The target is DndE, a DNA sulfur modification protein from Halomonas. Its site is mostly helical, with a hydrophobic patch bordered by glutamates and polar side chains. All structures and outcomes here are computed predictions, not measurements.

Target: MLTDRKFSLTKKTEDRLKRAKQASGQSINQLANENFFLSLEKNFKVRLENLERPTMGTIKLDKSTWLGECQVVVEVALKNLYPSASPDEAAILWALHVESGI

Starting nanobody, numbered sequentially: QVQLQESGGGLVQAGGSLRLSCAASERKSKIALMGWFRQAPGREREFLAQIGGRRTRAYYAESVKDRTTISRDNAKNTVYLEMNNLNADDTGIYFCAAVGLKRSLPKLLNLYWGQGTQVTVSS

Structure prediction before any mutation:
């Protein structure tokens, strides 16, 4: 399960998606969702034994704001991929999945 | 837009199996993920299974994973749910769901639902 605290994208992702928002008119949370689902299509998976916290961006939103209607499907995917991740680790993993799709 | 058409519901004997299909049609949208949910009378809608595009993993609710298979035919844009060893607790309305991305600007990601198909398990 993702944390109930606000969380952010990686800084790399945030910087990239701010530019994409200007070009497309899509909100940053919709762009993040697109890239998360692209990560699943690519069968991306983080190797937990080497997990290092990336540099995080400054935009912090709660999970309902990031994920919207897709919250249940995103949380199921993360739970199946990373069954032992803590809520805070799941937020970092989500951010890395989004980054993998950009 | 994404439109979903479910089929395969009906009356099933306890111990039997169900096989549901859901054909997706999209106009100006890409379907990123498809899945199945169900809703028993008086209960909340429950996730069962989901699957992404080509070569993606299927994801299952823990409560059903050992008797459930989701598969997807990308050429027909159709997802299938097979569930074995049914019992009365499996009675409910089974809903197909899809995550779709609008292809034109602005790109919008939405969750779409089918009408549902009734499955009734008799003993």
């Amino acid at each position: 399960m993702l944390t109930d605290r606000k969380f952010s994208l990686t800084k790399k992702t945030e910087d990239r998606l701010k530019r994409a928002k200007q070009a497309s008119g899509q909100s940053i949370n919709q762009l993040a969702n697109e890239n998360f689902f692209l990560s699943l299509e690519k069968n991306f998976k983080v190797r937990l034994e080497n997990l290092e916290r990336p540099t995080m961006g400054t935009i912090k939103l709660d999970k309902s704001t990031w994920l919207g209607e897709c919250q249940v499907v995103v949380e199921v995917a993360l739970k199946n991929l990373y069954p032992s991740a803590s809520p805070d680790e799941a937020a970092i993993l989500w951010a890395l999945h989004v980054e993998s799709g950009i | 837009q994404v439109q979903l058409q479910e089929s395969g519901g009906g009356l099933v004997q306890a111990g039997g199996s169900l096989r549901l299909s859901c054909a997706a049609s999209e106009r100006k949208s890409k379907i990123a993920l498809m899945g199945w949910f169900r809703q028993a009378p008086g209960r909340e809608r429950e996730f069962l299974a989901q699957i992404g595009g080509r070569r993606t993993r299927a994801y299952y609710a823990e409560s059903v994973k050992d008797r459930t298979t989701i598969s997807r035919d990308n050429a027909k844009n159709t997802v299938y749910l097979e569930m074995n060893n049914l019992n009365a607790d499996d009675t409910g309305i089974y809903f197909c769901a899809a995550v779709g991305l609008k292809r034109s600007l602005p790109k919008l990601l939405n969750l779409y639902w089918g009408q549902g198909t009734q499955v009734t398990v008799s003993s």

The target's F37, V72, V73 and V76 form the patch, with E34, E41, E69 and N80 around it. The binder covers it with all three CDRs and its own framework residues F37 and F47.

## Design 1: P106G

The binder's P106, in CDR3, rests against target Q26. With P106G, the predicted interface is about as good as the starting one, which remains the working design. Glycine only grazes Q26, so the proline's contact seems dispensable.

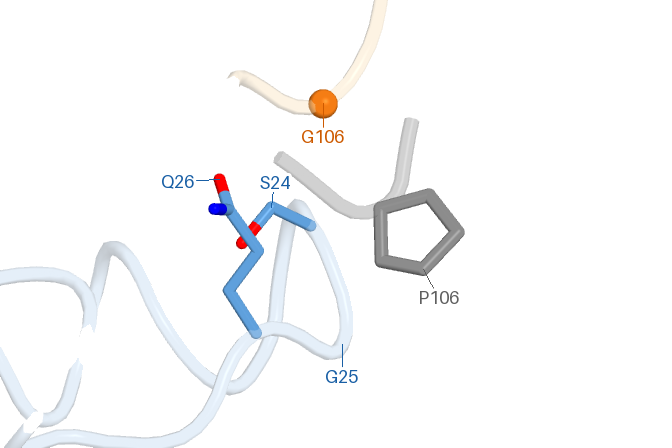
P106G beside target Q26, with the old side chain gray, the new one orange and target residues blue. These views use one predicted model apiece and draw its polar contacts as dashes; only those that persist from model to model count as bonds in the text.

## Design 2: Y59K

Y59, in the binder's CDR2, lies across target A77, N80 and L81. The Y59K variant is expected to bind far more weakly than the working design. No reliable pose emerges; a charged, flexible chain may be a poor fit for this largely nonpolar spot.

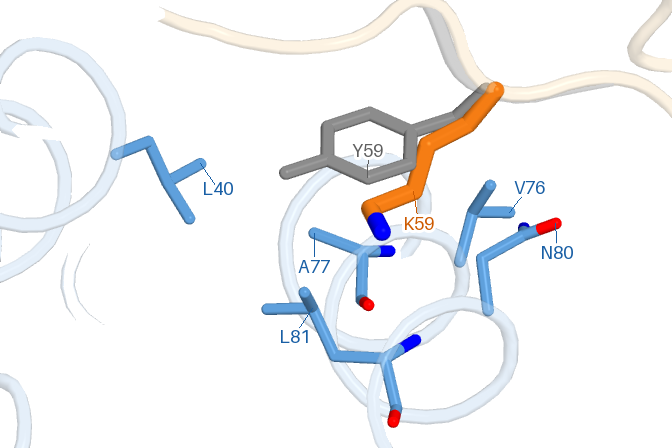
Y59K laid onto the earlier pose, near target A77, N80 and L81.

## Design 3: Y59N

Y59N replaces the same tyrosine with a small amide. According to the prediction, this makes the binder worse at holding the target. Again the pose is uncertain, but asparagine probably offers A77 and L81 too little nonpolar surface.

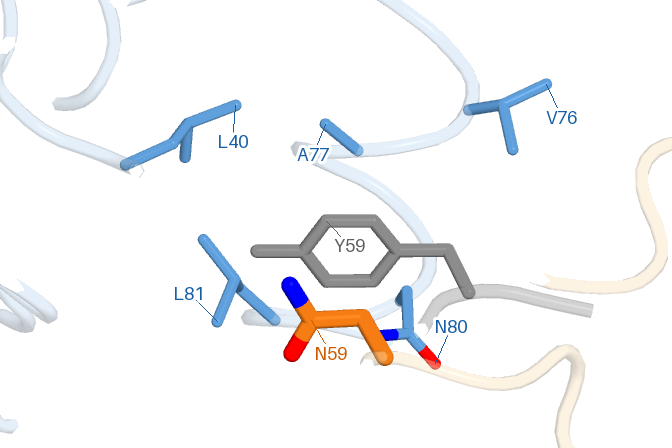
Y59N near target A77, N80 and L81.

## Design 4: K30R, P106G, L111P

In the binder, K30 in CDR1 forms a salt bridge with target E41, P106 touches Q26, and L111 in CDR3 meets E69 through packing and a backbone hydrogen bond. With K30R, P106G and L111P, the predicted interface is far poorer. The binder cannot be placed with confidence. P106G was tolerated alone, and proline at 111 removes a backbone NH, but K30R or the combination could also be responsible.

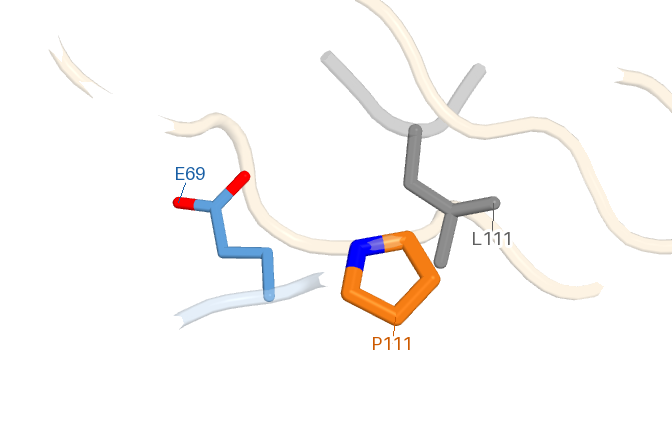
L111P beside target E69.

## Design 5: L33W, G52I, K102G

The binder's L33, in CDR1, sits on target F37 and V73, while G52 in CDR2 and K102 in CDR3 have no lasting contact. The L33W, G52I and K102G variant is predicted to bind more strongly and becomes the working design.

W33 keeps both partners, I52 reaches target L40, and G102 stays clear. Binder Q50 gains a hydrogen bond to N80 and L111 meets V73, while R55 and T56 release target N43 and E41. Extra hydrophobic burial is a plausible reason, though no single change can take the credit.

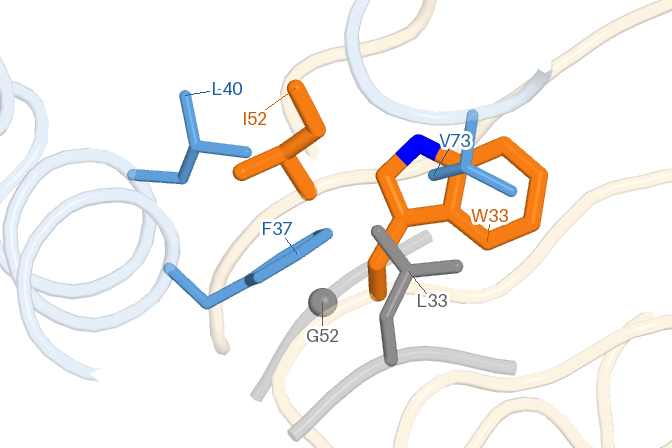
L33W and G52I with target F37, L40 and V73.

## Design 6: Y59V

Binder Y59 now contacts target N80 and L81. Y59V is predicted to hold the target about equally well, and is not adopted. Valine touches only N80, and Q50's hydrogen bond to it disappears. Perhaps the previous changes make the tyrosine less necessary.

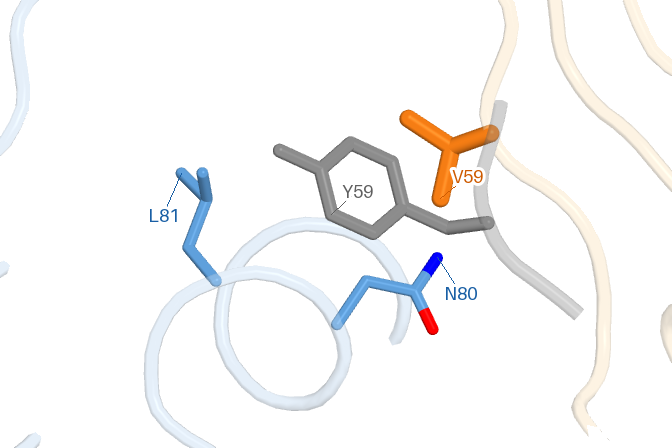
Y59V with target N80 and L81.

## Design 7: L108S

The binder's L108, in CDR3, has no stable partner on the target. With L108S, the modelled interface improves, and this becomes the working design. Serine just brushes target Q30, and binder L111 leaves V73, so contacts hardly explain the gain. A polar residue may simply suit this seemingly exposed position.

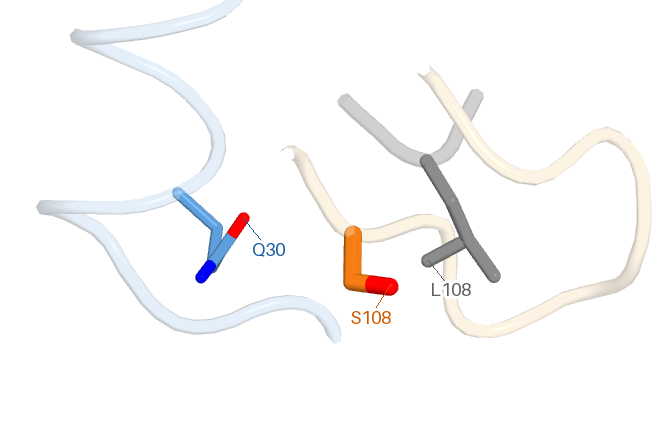
L108S near target Q30.

## Design 8: I52Y, L101D, N110R

Binder I52 rests on target L40; in CDR3, L101 lies against E34 and N110 skims E69. The I52Y, L101D and N110R variant is predicted to bind far more weakly. Y52 keeps L40 and R110 forms a salt bridge with E69, but D101 loses contact and binder V99 leaves C70. Repulsion between D101 and E34 is a reasonable suspect, though it is not tested alone.

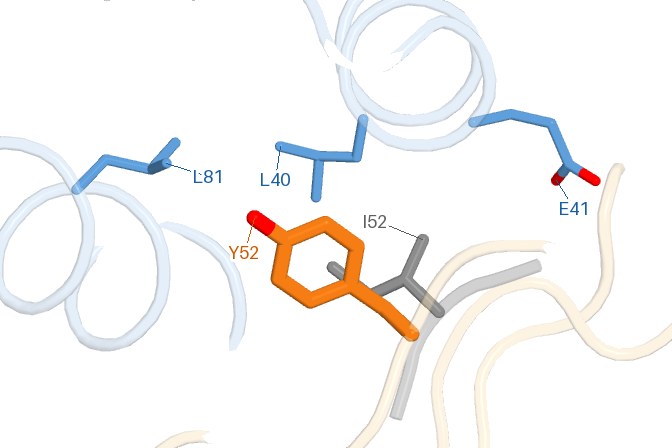
I52Y with target L40, E41 and L81.

## Design 9: I52E, Y59E, L109K

Binder I52 touches target L40, and Y59 touches N80 and L81. L109, in CDR3, covers target N33, E34 and F37, with a backbone hydrogen bond to Q30. According to the prediction, I52E, Y59E and L109K together loosen the hold.

E52 keeps L40, E59 keeps only N80, and K109 trades leucine's contacts for a salt bridge with E69. Binder V99 loses C70 and V73, and K107 its hydrogen bond to Q26. Despite some new packing elsewhere, three charges probably suit these partly hydrophobic surroundings poorly.

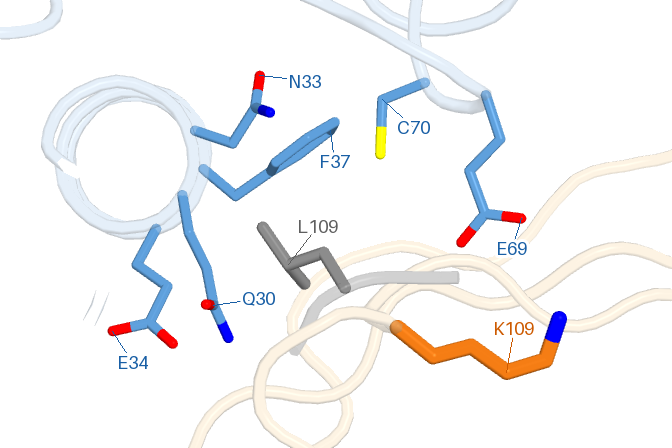
L109K among target N33, E34, F37 and E69.

## Design 10: K107G

The binder's K107, in CDR3, makes a backbone hydrogen bond to target Q26. With K107G, the computed interface is likely worse than the working design's. Glycine only grazes Q26, Q30 and E34, and the hydrogen bond is gone. The loop may become too flexible, and it loses a positive charge near E34.

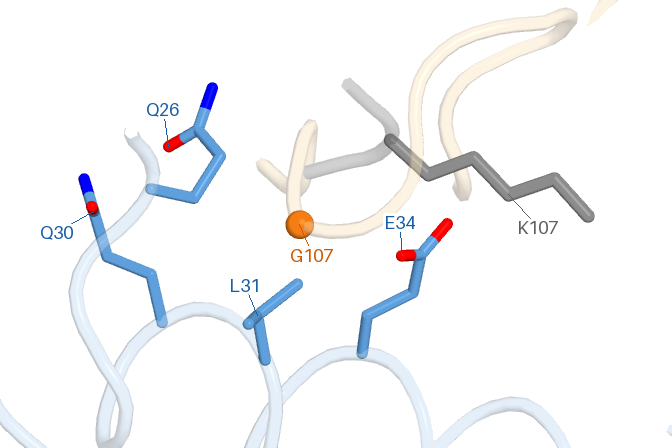
K107G near target Q26, Q30 and E34, with the old binder laid onto the new pose.

## Design 11: I52K, R57Y, P106H

Binder I52 contacts target L40, R57 in CDR2 leans on N43, and P106 skims Q26. The I52K, R57Y and P106H variant is expected to bind far more weakly. No dependable pose results. Lysine against L40 could be costly, but the three effects cannot be separated.

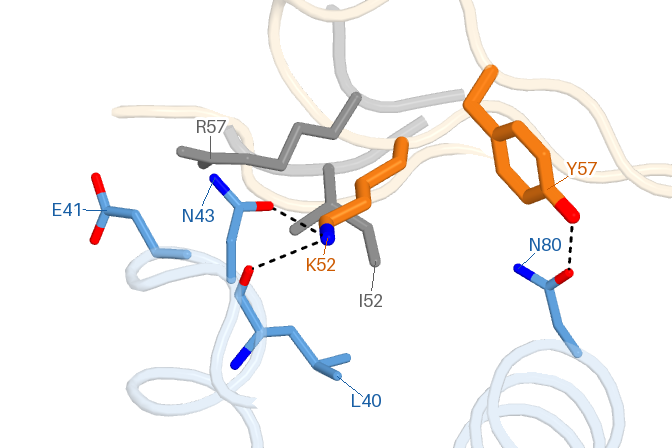
I52K and R57Y near target L40, E41 and N43.

## Design 12: W33V

Binder W33 sits on target F37 and V73. W33V is predicted to make the binder worse at holding the target. Valine keeps both partners, and binder Q50 and Y59 gain contacts, but V99 loses target F37 and K107 its bond to Q26. Tryptophan's bulk probably fills the patch better and supports CDR3.

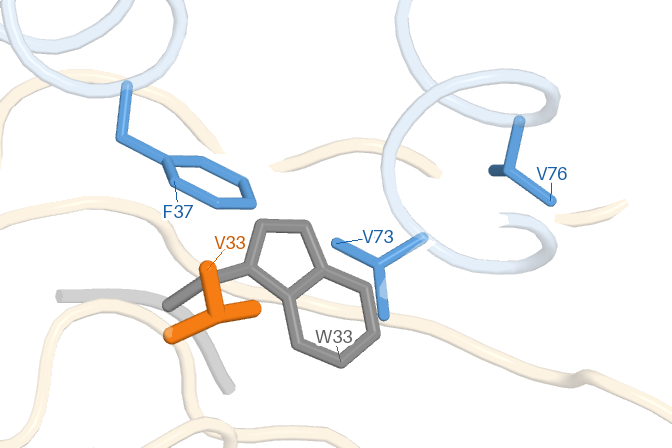
W33V with target F37, V73 and V76.

## Design 13: P106S

Binder P106 makes only glancing contact with target Q26. With P106S, the predicted interface is far worse. Serine touches Q26 just as lightly, so the contacts offer no explanation. Glycine was tolerated in the starting design; perhaps the loop needs a backbone shape that serine disfavors.

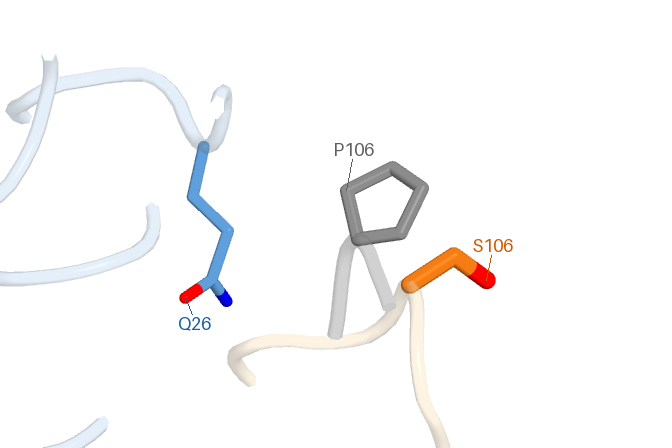
P106S beside target Q26.

## Design 14: Y59I

Binder Y59 still spans target N80 and L81. The Y59I variant is predicted to bind more weakly. Isoleucine keeps only N80, but so did valine, at no evident cost in an earlier working design. Losing L81 therefore cannot be the whole explanation.

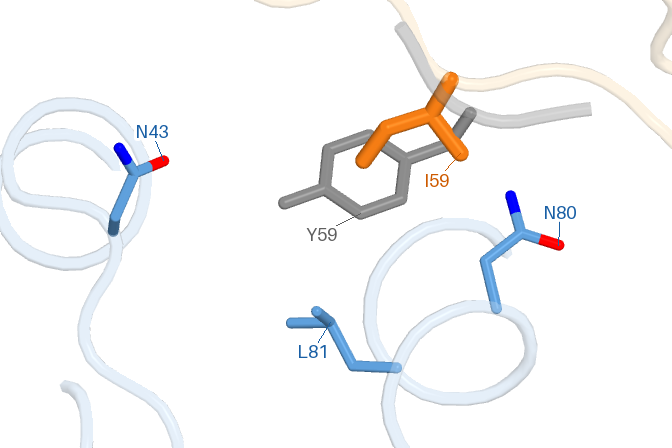
Y59I with target N43, N80 and L81.

## Design 15: K107D

K107D replaces the binder lysine whose backbone bonds to target Q26. According to the prediction, the hold becomes far weaker. Aspartate makes no lasting contact, and binder L101 shifts from E34 to L38 while V99 leaves C70. Repulsion from E34 would explain why this fares worse than glycine.

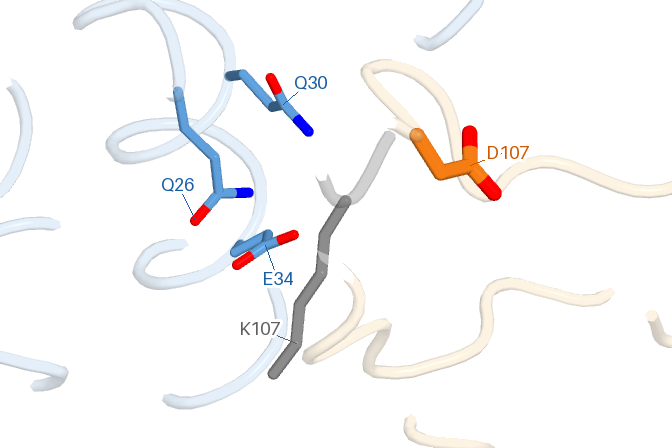
K107D near target Q26, Q30 and E34.

## Design 16: L109A

Binder L109 covers target N33, E34 and F37 and hydrogen-bonds through its backbone to Q30. With L109A, the predicted interface is better, and the change is kept. Alanine retains N33 and F37, though binder V99 loses C70. In CDR2, Q50 gains packing and a hydrogen bond with target V76, and R54 pairs backbone to backbone with E41. The smaller side chain may let the binder settle closer.

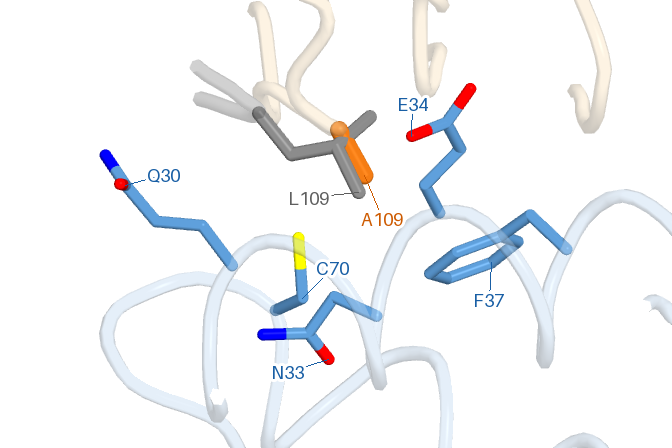
L109A among target Q30, N33, E34 and F37.

## What the target wants

The best design carries L33W, G52I, K102G, L108S and L109A. It is predicted to bind far better than the start, in a confidently modelled pose.

Final sequence: QVQLQESGGGLVQAGGSLRLSCAASERKSKIAWMGWFRQAPGREREFLAQIIGRRTRAYYAESVKDRTTISRDNAKNTVYLEMNNLNADDTGIYFCAAVGLGRSLPKSANLYWGQGTQVTVSS

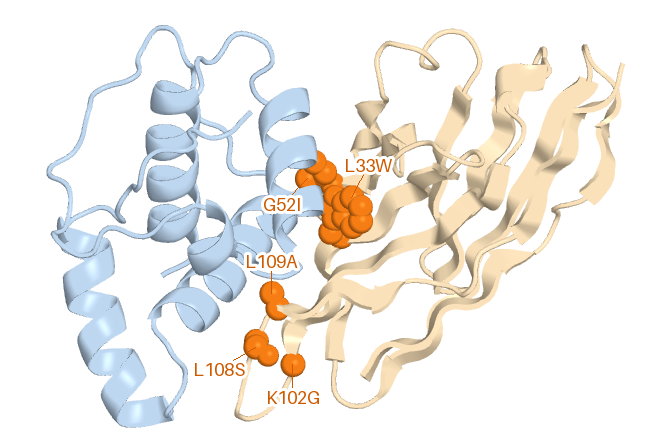
The final complex, with the target pale blue, the binder pale orange and changed side chains as orange spheres.

The predictions favor a hydrophobic center: a large aromatic at binder 33 and V99 over target F37 and V73, the binder's F37 and F47 on V72 and V76, and a small nonpolar residue at 109. Isoleucine at 52 covers target L40 and A77, and L101 reaches E34, F37 and L38, though changes at these two positions were only tried in combinations.

Around the rim, they favor binder Q50 and Y59 at target N80, R54's backbone against E41, K107 near Q26 and E34, and serine at 108. Tyrosine is the safest choice at 59, as is proline at 106, although valine and glycine, respectively, were tolerated in earlier designs.

They disfavor acidic residues near target E34, lysine or asparagine at binder 59, and serine at 106. Neither design that gained a salt bridge to target E69 came out ahead, so that bond seems a poor trade for nonpolar packing.